# Edits to an antibody Fv against the KH-like domain of GTPase Der

The target is the KH-like domain of GTPase Der from Roseobacter denitrificans: RRVTTAQLNRWLAGMLEAHPPPAPQGKRIKLRYMTQAKTRPPGFVVMCSHPDKVPDSYNRYLVNGLRLDFDMPGTPIRLWMRGQNDA

Starting Fv, with heavy (HC) and light (LC) chains each numbered sequentially: VH: EVQLVQSGAEVKKPGASVKVSCKASGYTFRFYSIHWVRQAPGQGLEWIGGILLLRDVIKYRQKFQGRVTMTADTSTSTVYMELSSLRSEDTAVYYCARTDYGLQDGELIIYTDVWGQGTLVTVSS VL: DVQVTQSPSSLSASVGDRVTITCRSSQSVSDGYGESYFSWYLHKPGKAPQLLIYEISNRFSGVPDRFSGSGSGTDFTLTISSLQPEDFATYYCMQYYDRRGTFGQGTKVEIK

A model of the two together, with the target as the first chain:
């Protein structure tokens, strides 16, 4: 099961509008874009500014949204936060 | 082609309620927001509220809180706005409008690009 | 709720004139995922509003390059560099923040 990069990023923008990630200590966590890296099982990568600061609850929010919005109930989904080596 | 088609004009008495429909077509309904905007005679545009269908986030302007209800029926791709306890000041053309979302290098892009044709609601005694 | 004050309320200008419309909001625009969207709309009698400018300065598809937006903080400007006969309309700014929108009062542009 594959979702296009265009569909994912429109969806991610809507998820961010609904519930943005927290800004601990005033530092914004920017989710830059999302891609599907794998299909079996579905695996997704989010490129972001501070991958180590994304709360587990926000990861679950995105994974649960992927299941619901792209019709993958009961499917194991992998989600990785990846960053750039950038300060 | 993307379209929003609204229900027809309504005439109501003070104290009644009105429910205006907005049927969407030509796009994936649940991935966008629908907002409601009105214009009373001789007045400017006034935002009433919006529903983000993706996660059922609903917000109203404070002055309408308690009088407005927005709902959606995904099976018919239709959003409804119900305004209760109508007053003469509620006489207006009511528009529904779609808000699109994008993401560019970590920045959220939001814009309202498609509008319904408007529904005249007249409140007179 | 955010308040937005738009000026002038009306103006008269000739074809070819440069027209400037301003909006001032009661709250500063913030950036990030809760960031405000600030936009400009054109509204002609008997028609639905039309998007001109989104995110302060981006022209929407099909909008002529004589329209430009600028601003930051609480002050925002729409400029029409050379007014055309089809630009007779009422113009509105809108600030959208935390899923709530606020329109300015409108500026009616009349062609002499």
């Amino acid at each position: 099961r594959r979702v296009t990069t265009a569909q994912l990023n429109r969806w991610l923008a809507g998820m961010l509008e609904a519930h943005p990630p927290p800004a601990p200590q005033g530092k914004r966590i920017k989710l830059r874009y999302m891609t599907q890296a794998k299909t079996r099982p579905p695996g997704f990568v989010v490129m972001c500014s501070h991958p180590d600061k994304v709360p587990d609850s926000y990861n679950r929010y995105l994974v649960n949204g992927l299941r619901l919005d792209f019709d993958m109930p009961g499917t194991p989904i992998r989600l990785w936060m990846r960053g750039q080596n950038d300060a | 082609e993307v379209q929003l088609v609204q229900s027809g004009a309504e005439v109501k008495k003070p104290g009644a309620s009105v429910k205006v429909s907005c049927k969407a077509s030509g796009y994936t309904f649940r991935f966008y927001s629908i907002h409601w905007v009105r214009q009373a005679p001789g007045q400017g545009l006034e935002w009433i509220g919006g529903i983000l269908l993706l996660r059922d986030v609903i917000k109203y302007r404070q002055k309408f809180q308690g009088r407005v209800t927005m709902t959606a029926d995904t099976s018919t791709s239709t959003v409804y706005m119900e305004l209760s306890s109508l007053r003469s000041e509620d006489t207006a053309v009511y528009y529904c409008a779609r808000t699109d979302y994008g993401l560019q290098d970590g920045e959220l892009i939001i814009y309202t690009d498609v509008w319904g044709q408007g529904t005249l609601v007249t409140v007179s005694s | 709720d955010v308040q937005v004050t738009q000026s002038p309320s009306s103006l008269s200008a000739s074809v070819g004139d440069r027209v400037t419309i301003t909006c001032r909001s009661s709250q500063s625009v913030s950036d990030g995922y809760g960031e405000s969207y600030f936009s400009w709309y054109l509204h002609k009698p008997g028609k639905a509003p039309q998007l001109l400018i989104y995110e302060i300065s981006n022209r929407f598809s099909g909008v002529p390059d004589r329209f430009s937006g600028s601003g930051s903080g609480t002050d925002f400007t729409l400029t029409i560099s050379s007014l055309q006969p089809e630009d007779f309309a009422t113009y509105y700014c809108m600030q959208y923040y935390d899923r709530r929108g606020t329109f300015g009062q409108g500026t009616k542009v009349e062609i002499k």

All structures and binding effects described here are computed estimates that would need confirmation by experiment.

(1) The LC Y33N mutation is predicted to spare affinity for the target. In CDR-L1, the tyrosine lies against target L16, P20, P21, I29 and K30 and hydrogen-bonds to the backbone of target L31. The smaller asparagine trades all of this for a backbone hydrogen bond to target R28, which suggests that the ring's broad contact is dispensable. The starting design remains the current lead.

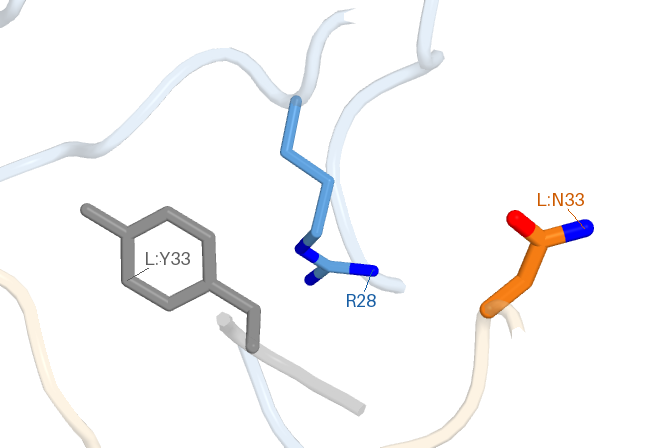
LC Y33N beside target R28, with the earlier binder overlaid on the new pose (old side chain gray, new side chain orange, target residues blue). In every panel, a dashed line is a polar contact in that particular model; a bond that most other predictions lack is treated as absent in the text.

(2) Here LC Y96L keeps predicted binding steady. The CDR-L3 tyrosine hydrogen-bonds to E17 on a target helix, whereas leucine has no hydroxyl and makes no lasting contact. In the current lead, LC R99 and several HC residues also touch target E17, which may cushion the loss. The edit is not kept.

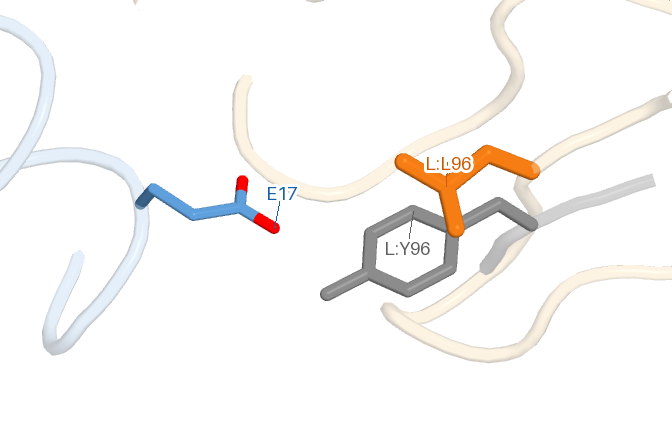
LC Y96L shown with target E17.

(3) Carrying LC G32E, the binder is expected to bind the target as before. The CDR-L1 glycine only grazes target R28, and the glutamate forms no stable contact despite its complementary charge. Elsewhere, HC F31 gains packing against target W11, while LC Y33 loses contact with target L16. The current lead is unchanged.

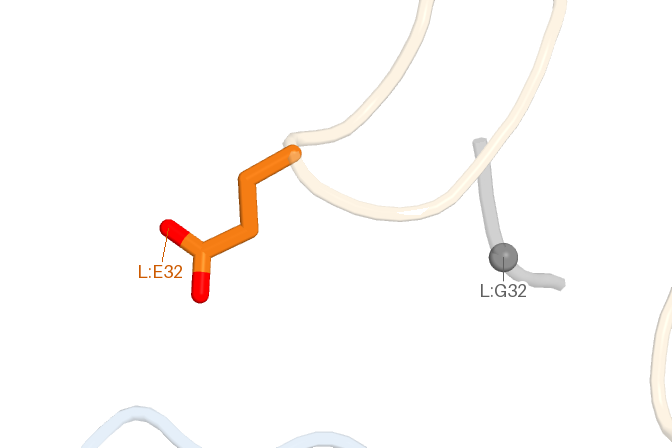
LC G32E with the earlier binder overlaid on the new pose and no target residue near enough to show.

(4) The LC D31Y + LC Y33N mutant retains about the same predicted affinity. LC position 31 engages the target with neither side chain. LC N33 again gives up the tyrosine's contacts, this time merely brushing target R28, and HC F31 picks up target W11. This supports the view that this stretch of CDR-L1 is permissive. Neither edit is carried forward.

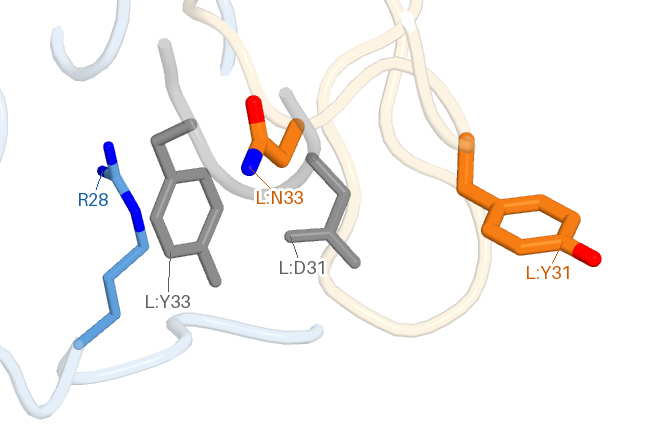
LC D31Y + LC Y33N near target R28, with the earlier binder superimposed on the new pose.

(5) Here LC Y33W leaves modelled binding level. Tryptophan spreads over target L16, P20, R28, I29, K30 and L31, much the same surface that tyrosine covers, but lacks the hydrogen bond to the target L31 backbone. A larger ring apparently offers no net advantage on this patch, which consists mostly of loops. The current lead stands.

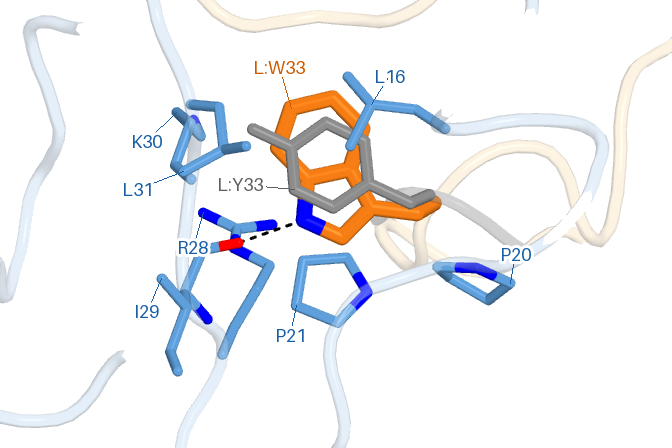
LC Y33W among target L16, P20, P21 and R28 through L31.

(6) With HC R55M + LC S30W, the binder is predicted to bind far less readily. In the current lead, HC R55 of CDR-H2 rests on target M15 and A18 and forms a salt bridge with target D69, while LC S30 has no stable contact. The mutant cannot be placed reliably on the target, so its contacts are unknown. Loss of the salt bridge to an uncharged methionine is a plausible cause, but the bulky tryptophan may also contribute. Both edits are dropped.

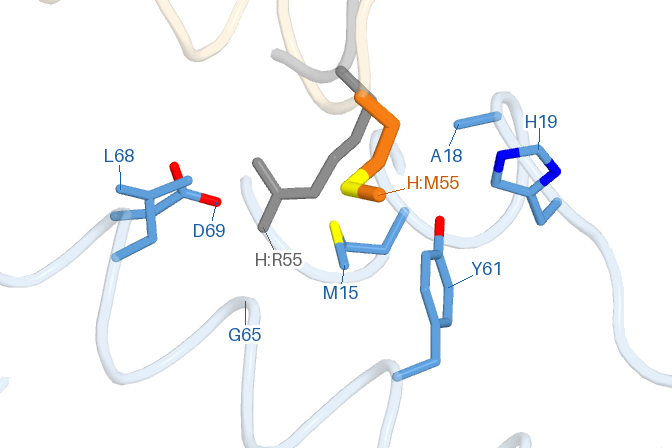
HC R55M with nearby target residues, including M15, A18 and D69.

(7) The HC G106W mutation boosts predicted affinity for the target. The CDR-H3 glycine only skims target K30, L31 and R32, whereas tryptophan packs against Y33 on a target strand. The gain probably comes from placing an aromatic surface where there was no side chain. HC F31 also gains contact with target R10, and LC Y33 loses target P20. This mutant becomes the current lead.

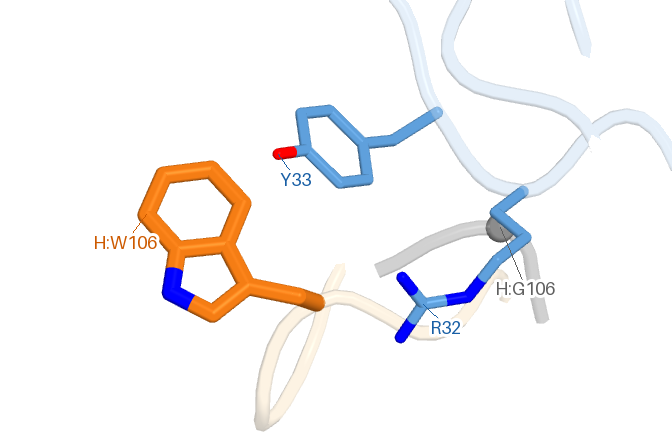
HC G106W with target R32 and Y33, the earlier binder overlaid on the new pose.

(8) Here HC R30N sharply lowers computed binding. The CDR-H1 arginine holds target D69 through a salt bridge, packing and a hydrogen bond to its backbone. No dependable binding arrangement emerges for the mutant. Asparagine is shorter and neutral, so the result suggests that this acidic site needs arginine's reach, its charge or both. The current lead keeps HC R30.

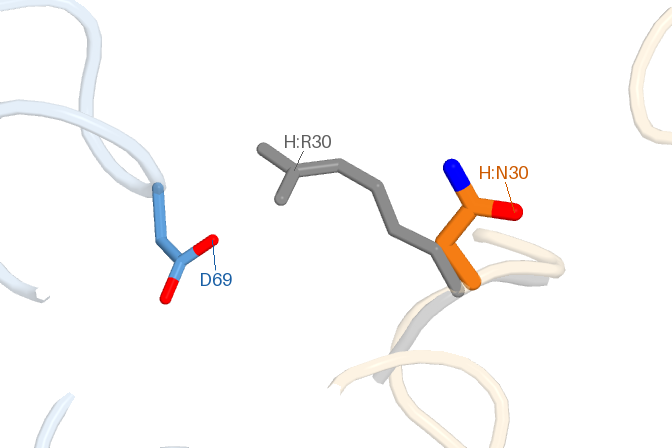
HC R30N beside target D69, with the mutant overlaid on the current lead's pose.

(9) Bearing HC L54D + HC R55I, the binder is expected to bind much less readily. HC L54 normally covers target W11, G14 and M15, a nonpolar helical patch, and HC R55 pairs with target D69. The mutant's placement is too uncertain to assign contacts. Aspartate would bring charge to the nonpolar patch and isoleucine cannot form the salt bridge, so either edit could be responsible. Neither is kept.

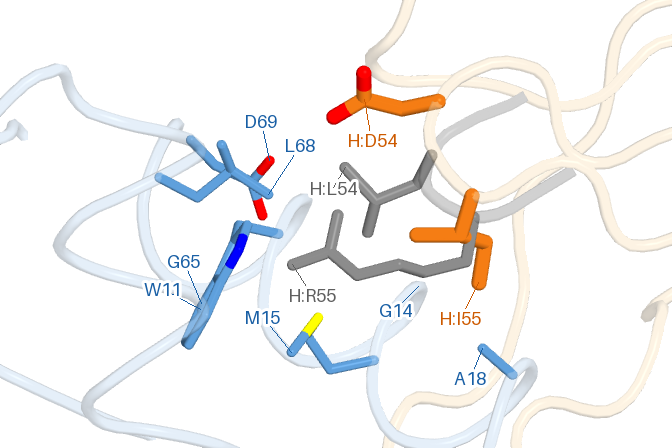
HC L54D + HC R55I overlaid on the current lead's pose, with target residues including W11, G14, M15 and D69.

(10) The LC Y96N mutation severely compromises predicted affinity. The tyrosine packs against and hydrogen-bonds to target E17, while asparagine only grazes target R28, and the binder shifts position. LC R99 loses its contacts with target E17, and HC Y101 loses its packing there. New hydrogen bonds, from HC S33 and HC H35 to target E17 and from HC Y101 to the target A6 backbone, evidently do not compensate. Since leucine is tolerated at LC position 96 in the starting design, nonpolar bulk may matter more than the hydroxyl. The edit is discarded.

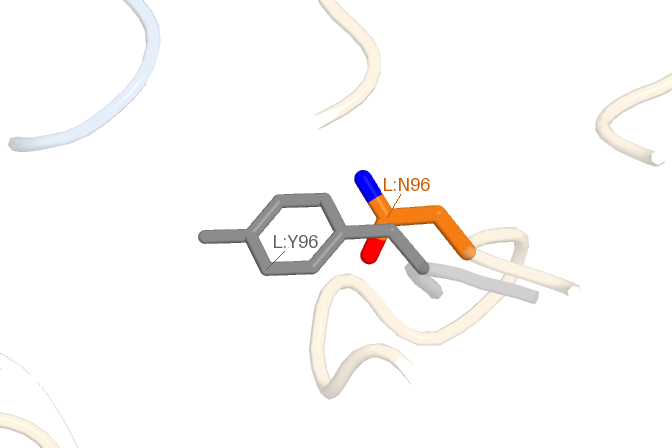
LC Y96N with the earlier binder superimposed on the new pose and no target residue within drawing range.

(11) Here LC Y37H raises predicted binding. Neither tyrosine nor histidine at this CDR-L1 position makes lasting contact with the target, although HC L108 gains packing against target R32. The smaller ring might let CDR-H3 settle differently, but the contacts do not establish a cause. The mutant, which also carries HC G106W, becomes the current lead.

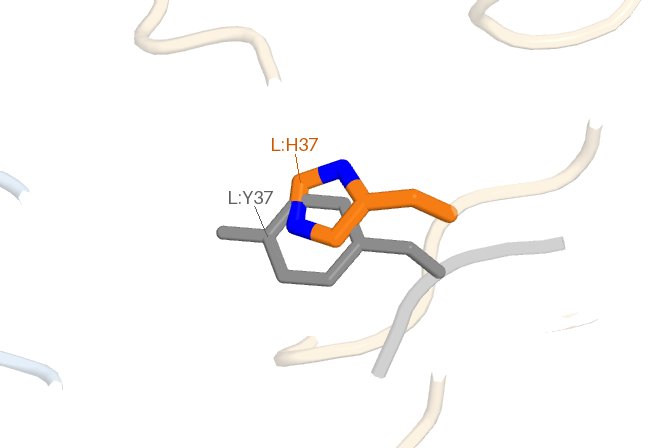
LC Y37H, with no target residue close enough to appear.

(12) With HC V57L, the binder is modelled as binding about as readily as before. Both side chains at this CDR-H2 position rest on target A18, consistent with a conservative nonpolar exchange. HC L103 gains packing against target L12, L16 and R32, while HC L52, R55 and Y101 lose packing against target G14, A18 and R10, respectively. The current lead is unchanged.

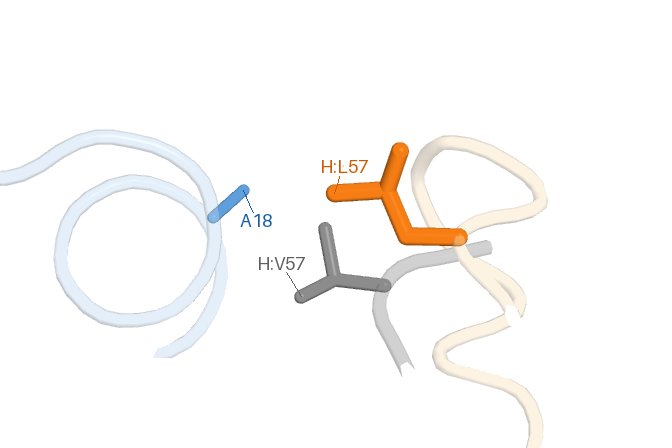
HC V57L next to target A18.

(13) The HC L52D + HC L54K pair greatly weakens predicted affinity. In CDR-H2, HC L52 lies over target G14, E17 and A18, and aspartate instead puts a negative charge close to that of target E17. HC K54 retains contact with target G14 but not W11 or M15. The binder shifts, and HC R55 and V57 lose target A18. Charge repulsion and lost nonpolar packing are both likely contributors, though their effects cannot be separated. Both edits are dropped.

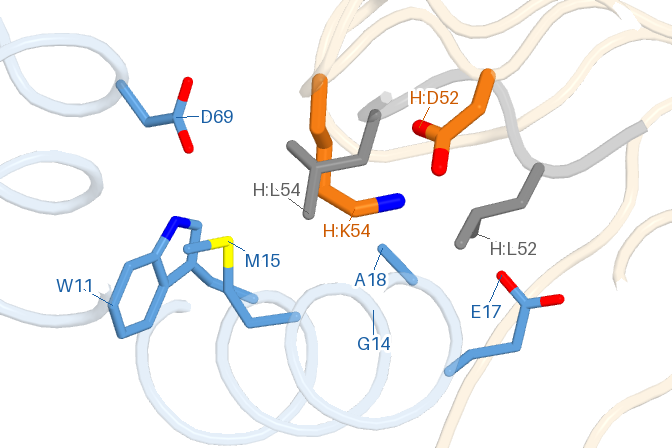
HC L52D + HC L54K with target W11, G14, M15, E17, A18 and D69.

(14) Here HC L108Y + LC Y96L lowers computed binding by a wide margin. In CDR-H3, HC L108 sits against target N9, L12, A13 and R32. Tyrosine instead packs against target A13 and E17, hydrogen-bonding to the backbone of the first and to the second, while LC L96 gives up target E17. HC L103 and W106 gain some packing, but the losses include the salt bridge from HC R30 to target D69. Because LC Y96L alone is neutral in the starting design, the larger residue at HC position 108 is the likelier cause, although the combination or the newer background may matter. Neither edit is retained.

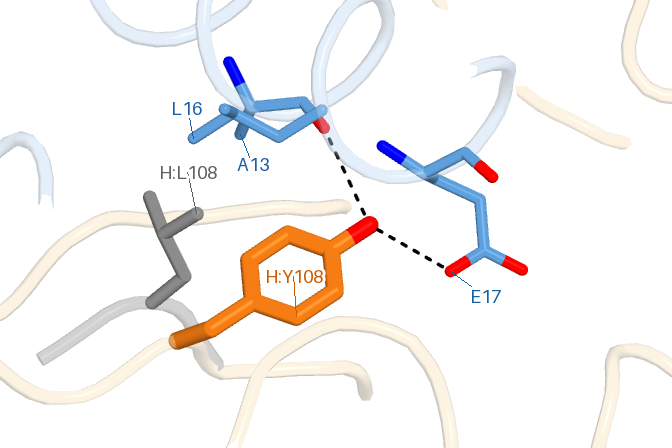
HC L108Y with target A13, L16 and E17, the earlier binder overlaid on the new pose.

(15) Carrying HC L54A, the binder is predicted to bind less readily. Alanine keeps none of the leucine's contacts with target W11, G14 and M15. Among the accompanying changes, HC Y101 loses its hydrogen bond to target E17 and HC L103 gains target L12 and A13. As this single edit adds no charge, it suggests that leucine's nonpolar bulk is valuable in itself. The current lead keeps HC L54.

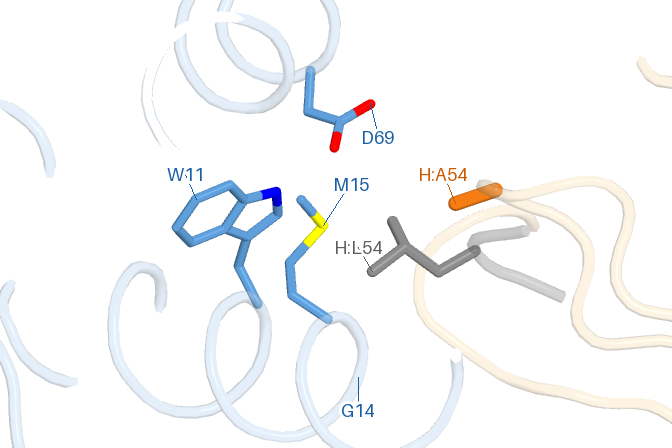
HC L54A with target W11, G14, M15 and D69.

(16) The HC D56N + HC V57L pair boosts predicted affinity for the target. HC position 56 has no stable target contact before or after, and HC L57 rests on target A18 as valine does. HC I110 gains packing against target E17, while HC L52 loses target G14 and HC R55 loses target M15 and A18. HC V57L alone is neutral on the same lead, so the gain points to HC D56N or to the combination. Removing a negative charge from a loop that faces target E17 and D69 may help, but no direct contact shows this. The mutant becomes the current lead.

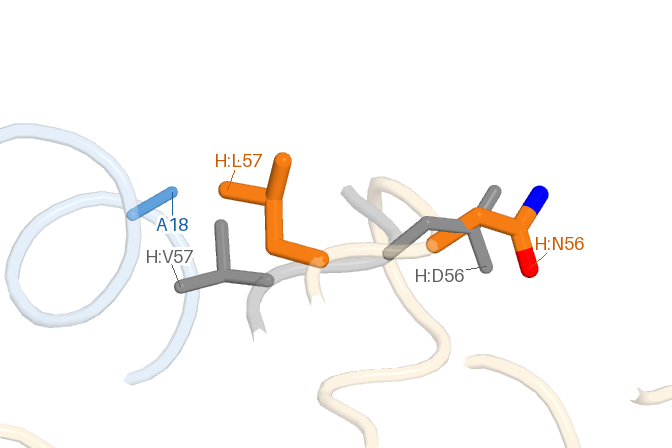
HC D56N + HC V57L beside target A18.

The best design overall carries HC D56N + HC V57L + HC G106W + LC Y37H. Its predicted binding is far better than that of the starting Fv, and its interface is modelled with confidence.

Final sequence: VH: EVQLVQSGAEVKKPGASVKVSCKASGYTFRFYSIHWVRQAPGQGLEWIGGILLLRNLIKYRQKFQGRVTMTADTSTSTVYMELSSLRSEDTAVYYCARTDYGLQDWELIIYTDVWGQGTLVTVSS VL: DVQVTQSPSSLSASVGDRVTITCRSSQSVSDGYGESHFSWYLHKPGKAPQLLIYEISNRFSGVPDRFSGSGSGTDFTLTISSLQPEDFATYYCMQYYDRRGTFGQGTKVEIK

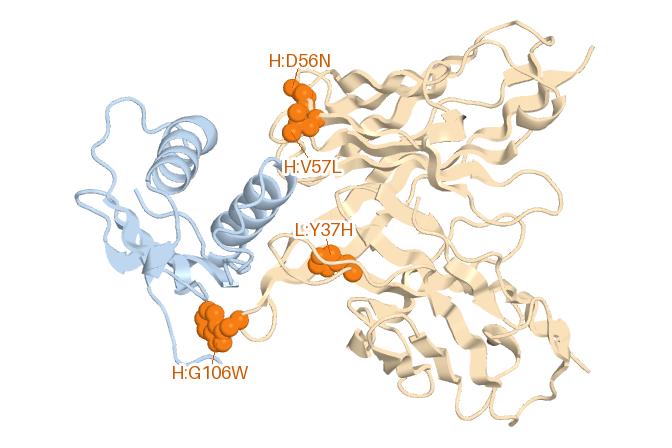
The whole final complex, with the target pale blue, the binder pale orange and the side chains that differ from the start as orange spheres.

Against this target, the predictions favor long, positively charged side chains facing target D69. The evidence is direct for HC R30, and comes only from paired edits for HC R55. Along the target helix from W11 to A18, they favor medium-sized nonpolar residues: leucine at HC 54, probably leucine at HC 52 and 108, and valine or leucine at HC 57. They also favor tryptophan at HC 106 against target Y33, and a bulky residue at LC 96 near target E17. The final model has further salt bridges from HC D100 to target R10 and from HC E107 to target K30 and R32, though no mutant tests them.

Away from direct contact, the predictions favor histidine at LC 37 and asparagine at HC 56 alongside HC L57, while LC positions 31 to 33 accept the substitutions tried without benefit. They argue against removing the arginines that face target D69, shortening HC L54 or placing a small polar residue at LC 96. On the less direct evidence of paired edits, charged residues at HC 52 and 54 and tyrosine at HC 108 are also best avoided.